The binder, a nanobody, covers a surface of Sphingomonadaceae ribonuclease T2 made of helical residues, neighbouring loops and a few strand positions. This surface mixes aromatic rings with polar and charged side chains.

Target sequence: MVPIDGYILALSWSPQHCARARNPDRFQCENNRFGFILHGLWPQGRNGSWPQYCRPAAPLSAAVLRSNLCATPSANLMQHEWAKHGTCMARKPEAYFDQARAAYGRLRFPDTLALARRDGLTVGSLTAAMVSANGRALSARSIKIRTTRDGWLEEVQICLDRRQRFAVCGADDRPAPSPTRAIRIRL

Starting nanobody: QVQLVESGGGLVQAGGSLRLSCTASGYFIFLFILAWYRQAPGKERELVAAISSDGSTKYADSVKGRFTISRDNTKNTVSLQMDSLKPEDTAVYYCNAIDREFGGEGTATFWGQGTQVTVSS

The two are predicted to dock like this:
Amino acid sequence: MVPIDGYILALSWSPQHCARARNPDRFQCENNRFGFILHGLWPQGRNGSWPQYCRPAAPLSAAVLRSNLCATPSANLMQHEWAKHGTCMARKPEAYFDQARAAYGRLRFPDTLALARRDGLTVGSLTAAMVSANGRALSARSIKIRTTRDGWLEEVQICLDRRQRFAVCGADDRPAPSPTRAIRIRL
Amino acid sequence: QVQLVESGGGLVQAGGSLRLSCTASGYFIFLFILAWYRQAPGKERELVAAISSDGSTKYADSVKGRFTISRDNTKNTVSLQMDSLKPEDTAVYYCNAIDREFGGEGTATFWGQGTQVTVSS
């Protein structure tokens, strides 16, 4: 196992994904209406390194897929996240997805419909809404907001320490948008 | 760790055909861009053909109409059908996989060890 210094919990905004996907998953995008879904839990090594594809991955069992479909409503996404990230932090898919779902389940999300309808929503005000929904355990310094170039919300990422508690985000290759930058949430 | 293993190379006369195959360890490459590159002695490695996760293909001009790239995601393989072979197609052919989908930090790139194709006059 590669030494792990922390994690990113990645939460995809499903309506935005579905609007932009070339071949959208029918369960995620046509048969159901999801909000923030569990994209994945991403281990980070020393000095901001990203251990990846650490062991060969077998196909996920039907049981694993069924147990996780409500959090991650795409079998392809689950298989990818296990292969790329899970094999670097867990011996079996069940243990990986249990950890990812546990981290996901600890979050509370703000009223996203209300936020989507606000005039003048910014990266900073979305961040503050996330903080408020989770009490003082989550700080703004633990949150990264990812948007399209034209300002649509794509993803919220939460930085976690080795014990998977909220932590200050480290350095990032991709600069975060300014807190004053306008943002829109697709419904 | 990802391993890509090529097969199907060999000696063939000009005008003949070969089918290269590349199999990945682990059940995951269905979301990758898969490609074949080749390198002749004394030359730089060049792209021959690529196939995206959605099935879209791209070919080098020198092989268009003669080579066909395909993928079989259930077998975790990518193949290159090479028809109407010419002596200038002689090279080591390499399988390549690039992870571009689903985000995450860092793009991963994997290479096979290569398989020799020799086309005699």

Every structure and binding verdict here comes from computation, not experiment. Residues are numbered sequentially along each chain, without an antibody numbering scheme.

At the start, the binder's CDR1 lays F30 and L31 against the target's helical N76, Q79 and H80. In CDR3, D99 makes polar contacts with target Y53, H80 and K84, while A108 and F110 rest on that same tyrosine. Each variant is made from the incumbent, the best design so far, and compared with it.

## Variant 1: L31F

If the binder takes on L31F, its engagement with the target will likely be greatly enhanced. The CDR1 leucine lies against target N76 and H80, whereas phenylalanine spans Y53 and H80, probably fitting those rings better with its broad, flat face. Binder Y27 also gains contact with target R55 and P56, and binder E105 with target H39. This variant becomes the incumbent.

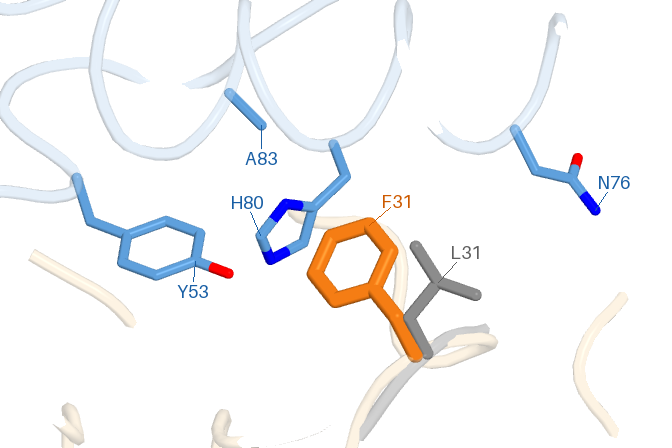
L31F near target Y53, N76, H80 and A83, with the old side chain gray, the new one orange and target residues blue. In every panel, a dashed line is a polar contact in that particular model; the text goes by what most predictions agree on, which may be fewer bonds.

## Variant 2: G103L

G103L seems to hurt predicted binding. This CDR3 glycine only grazes the target, while leucine presses on target E154 and E155, and binder E105 stops packing against target H39. Acidic residues are plausibly poor partners for a greasy side chain, and the loop may also need glycine's flexibility.

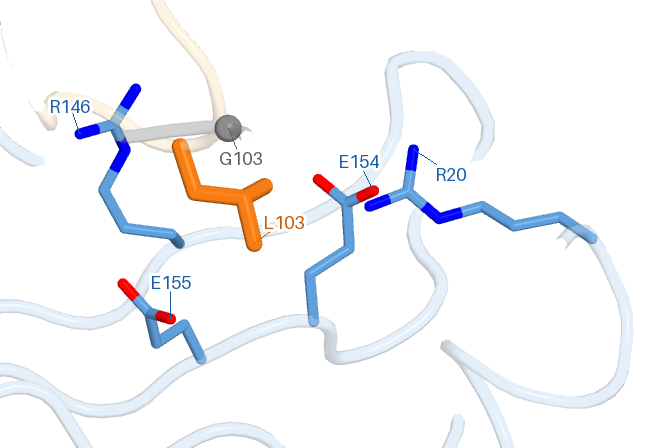
G103L beside target R20, R146, E154 and E155.

## Variant 3: F102I/G106F

F102I/G106F likely makes a looser binder than the incumbent. In CDR3, residue 102 leaves target L77 and H80 for E154. The new F106 keeps the backbone hydrogen bond to target K84 and adds packing on W42, W50 and H85.

However, the pose shifts: binder Y27 loses target R55 and P56, and binder F31 trades target Y53 for N76 and L77. Binder E101 also approaches the like-charged target E81. These changes may outweigh the added aromatic packing.

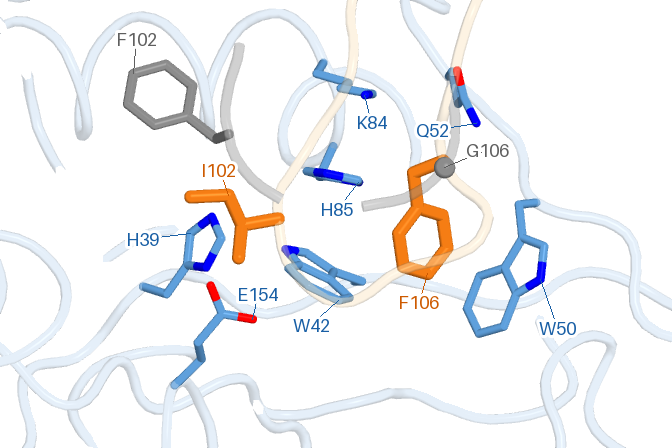
F102I/G106F among target residues including W42, W50, K84, H85 and E154.

## Variant 4: E105N/G106D

In the E105N/G106D variant, the modelled bond with the target is weaker than in the incumbent. Binder E105 hydrogen-bonds to target H39 and H85, lies against W42 and forms a salt bridge with K84. The shorter, neutral asparagine merely brushes target R146, and binder D106 loses glycine's backbone bond to target K84. Losing this polar network probably explains the result, though the swaps cannot be judged separately.

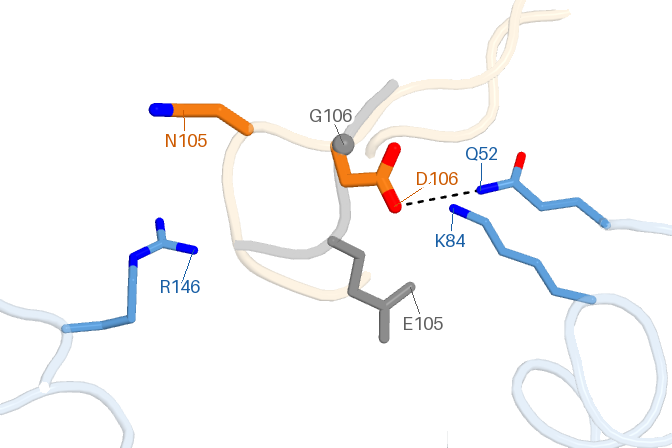
E105N/G106D with target Q52, K84 and R146, the old binder laid onto the new pose.

## Variant 5: F31T/D54M

The short version for F31T/D54M: likely much worse binding. Threonine hardly reaches target H80, where phenylalanine covers both H80 and Y53. In CDR2, methionine lies along target R22 and N23 but cannot replace aspartate's salt bridge to R22. Either loss could contribute.

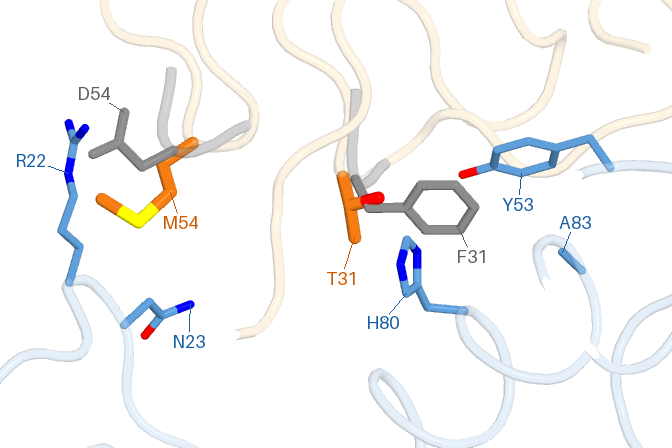
F31T/D54M with target R22, N23, Y53, H80 and A83.

## Variant 6: S53G

Modelling suggests that, with S53G, the binder loses affinity for the target. This CDR2 serine only skims target N23, and glycine makes no lasting contact, so the contacts do not explain the loss. Glycine may leave the loop too flexible.

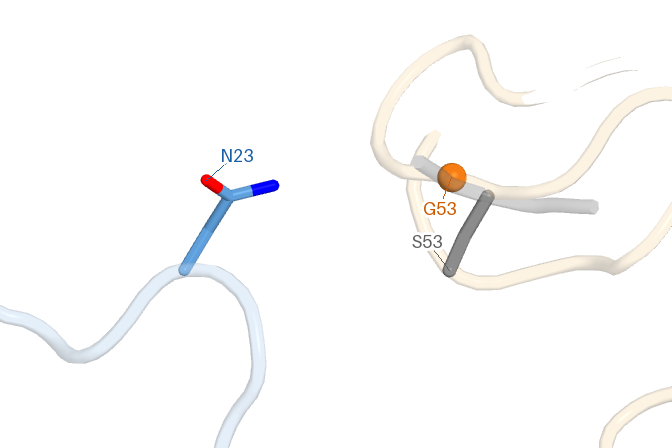
S53G near target N23.

## Variant 7: S53T

If the binder takes on S53T, its engagement with the target will likely be preserved. Threonine gives up serine's faint touch on target N23. Elsewhere, binder Y27 gains a hydrogen bond to the backbone of target R55, while binder F102 comes off target L77 and H80. Alongside S53G, this suggests that a small side chain helps shape CDR2. The incumbent still carries only L31F.

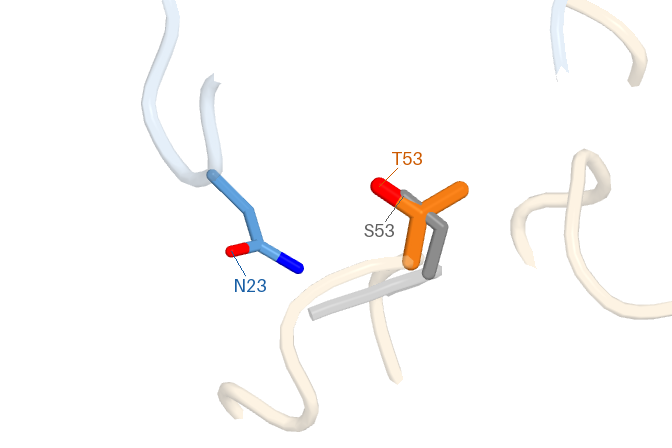
S53T near target N23.

## Variant 8: D99T

D99T seems to hurt predicted binding severely. This CDR3 aspartate hydrogen-bonds to target Y53 and H80 and pairs its charge with K84. With threonine, the binder cannot be placed reliably on the target. Because the swap comes alone, it is good evidence that the carboxylate anchors the interface in a way a neutral hydroxyl cannot.

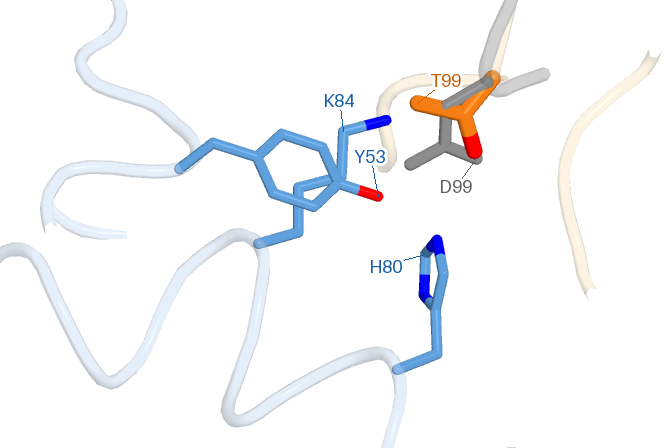
D99T with target Y53, H80 and K84, the variant laid onto the earlier design's pose.

## Variant 9: F28Y

F28Y likely loosens the binder's hold relative to the incumbent. The CDR1 phenylalanine nestles against target A58, P59 and Q79, but tyrosine keeps only Q79. Binder F31 also moves from target Y53 to N76, and binder E105 loses its grip on target H39. The added hydroxyl may be unwelcome beside the nonpolar alanine and proline.

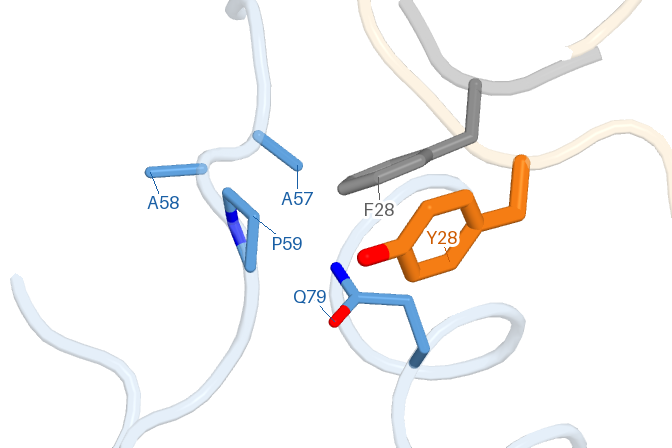
F28Y beside target A57, A58, P59 and Q79.

## Variant 10: F102H/G106R

In the F102H/G106R variant, the predicted bond with the target is stronger than in the incumbent. Binder residue 102 gives up packing on target L77 and H80, with histidine only grazing H39 and L77. Binder R106 keeps the backbone bond to target K84 and adds contact with W50, whose ring could suit arginine's flat, positive tip.

Binder F28 gains target A57, and binder F31 gains target N76 and L77. Meanwhile, binder Q1 loses its backbone bond to target Y53, and binder Y27 leaves target R55 and P56. Neither swap can be credited alone, and both join L31F in the new incumbent.

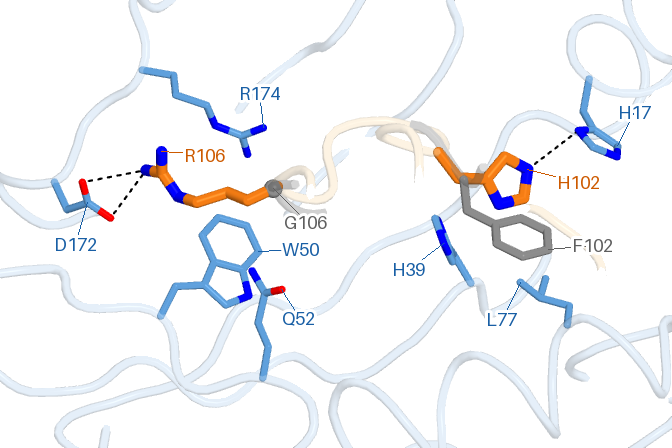
F102H/G106R among target residues including H39, W50, Q52 and L77.

## Variant 11: S56I/G104E

The short version for S56I/G104E: likely worse binding. In CDR2, isoleucine leans on target R22, which serine scarcely reaches, but binder D54 loses its salt bridge there. In CDR3, G104 skims target W42, W50, E155, Q157 and R174, whereas glutamate finds no stable partner. Binder R106 gains target W42, yet binder E105 loses target H39. The new packing apparently fails to repay the lost polar contacts.

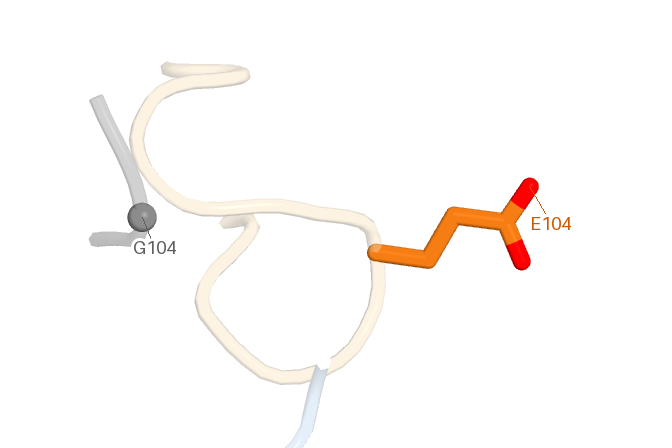
G104E, with the old binder laid onto the new pose and no target residue close enough to draw.

## Variant 12: S56T/F110Y

Modelling suggests that, with S56T/F110Y, the binder loses a great deal of affinity. Threonine turns serine's light touch on target R22 into a hydrogen bond. In CDR3, however, F110 sits against target Y53, while tyrosine only brushes Q52 and Y53.

Binder E105 loses target H39 and W42, as binder E101 moves onto target H39 and K84 and binder Q1 regains its backbone bond to target Y53. The tyrosine hydroxyl may disturb how CDR3 sits, but its effect is not isolated.

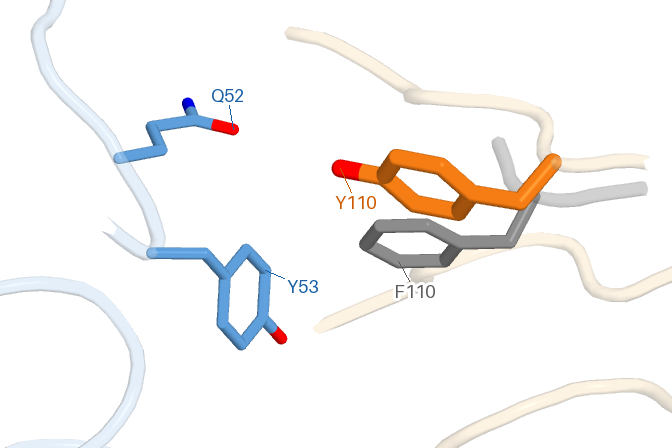
F110Y beside target Q52 and Y53.

## Variant 13: G103R

If the binder takes on G103R, its engagement with the target will likely be impaired. In this incumbent, the glycine's backbone hydrogen-bonds to target Q157. Arginine loses that bond and hardly meets target E155, despite their opposite charges. Since leucine also fares worse, the position probably depends on glycine's small size or backbone freedom.

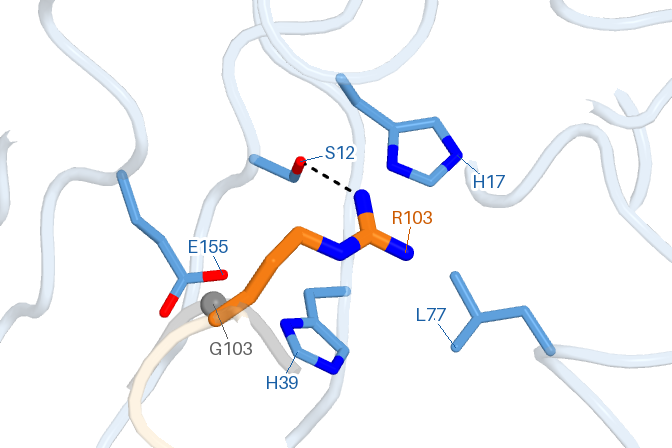
G103R with target S12, H17, H39, L77 and E155.

## Variant 14: D99Q/F110L

D99Q/F110L seems to do great harm to predicted binding. The swaps remove the carboxylate linking target Y53, H80 and K84, along with a ring resting on Y53. No dependable pose emerges, so the new contacts are unknown. Given D99T, losing the aspartate may be enough, which leaves leucine's share uncertain.

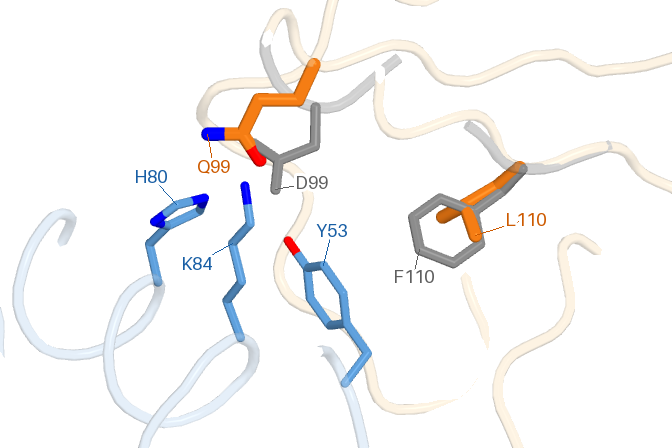
D99Q/F110L with target Y53, H80 and K84, the variant laid onto the earlier design's pose.

## Variant 15: F28S/G104M

F28S/G104M likely makes a looser binder than the incumbent. Binder F28 covers target A57, A58, P59 and Q79, while serine retains just a trace of contact with Q79. Methionine replaces glycine's glancing contacts with packing on target R146 and E155, and binder Y27 picks up target R55 and P56. These gains may be too little to replace the ring, or methionine may itself constrain CDR3.

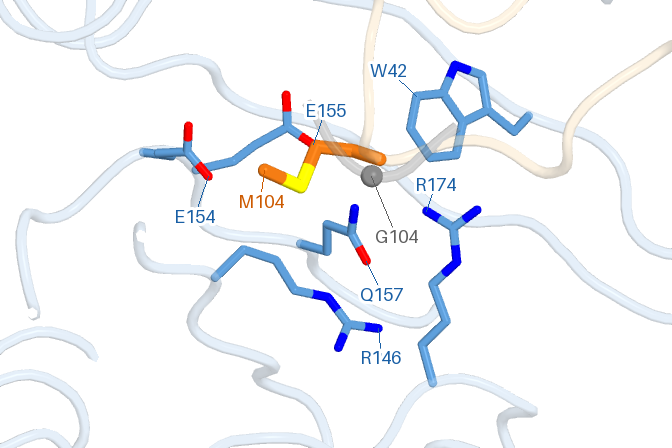
G104M among target residues including W42, R146, E155 and Q157.

## Variant 16: F31I/F110I

In the F31I/F110I variant, the computed bond with the target is far weaker than in the incumbent. Binder F31 lies against target N76, L77 and H80, whereas isoleucine meets Y53 and H80. Binder residue 110 loses target Y53 and finds no steady replacement. Binder Y27 also leaves that tyrosine, and binder E105 stops packing on target H85. Branched isoleucine seems a poor substitute for a flat ring at one or both positions.

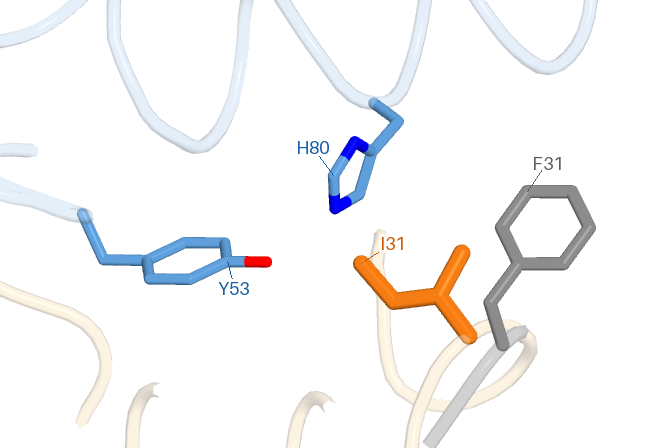
F31I with target Y53 and H80, the old binder laid onto the new pose.

## The resulting design

The best design carries L31F/F102H/G106R. It is predicted to bind far better than the starting nanobody, and its interface is modelled with confidence.

Final sequence: QVQLVESGGGLVQAGGSLRLSCTASGYFIFFFILAWYRQAPGKERELVAAISSDGSTKYADSVKGRFTISRDNTKNTVSLQMDSLKPEDTAVYYCNAIDREHGGERTATFWGQGTQVTVSS

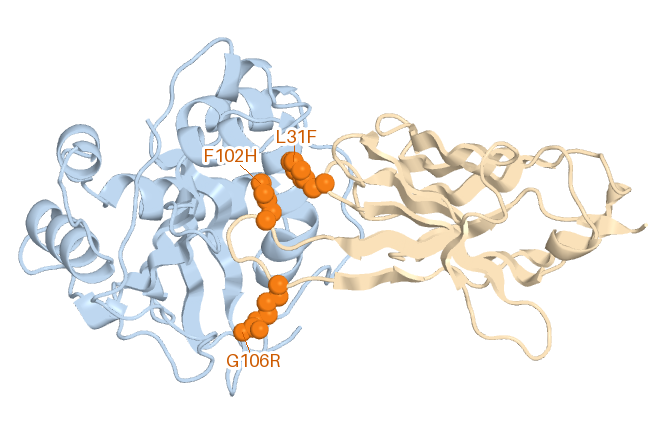
The whole final complex, with the target pale blue, the binder pale orange and the side chains that differ from the start as orange spheres.

## What this target wants from a binder

The predictions favor acidic anchors surrounded by aromatic packing. The clearest anchor is binder D99, facing target Y53, H80 and K84. Binder E105, at target H39, K84 and H85, and binder D54, at target R22, also look worth keeping, although their evidence comes from paired swaps.

Phenylalanine is favored at binder position 31, against the surface around target H80, and at binder position 28, against target A57 to P59. Paired swaps also support keeping binder F110 on target Y53. Binder H102 and R106 are favored together, with the arginine on target W50.

The predictions argue for glycine at binder position 103 and, less certainly, 104, and for serine or threonine at binder position 53. They argue against neutralizing the acidic anchors, shrinking the rings at binder positions 28, 31 and 110 or adding hydroxyls to them, and gaining new packing at the expense of established anchors.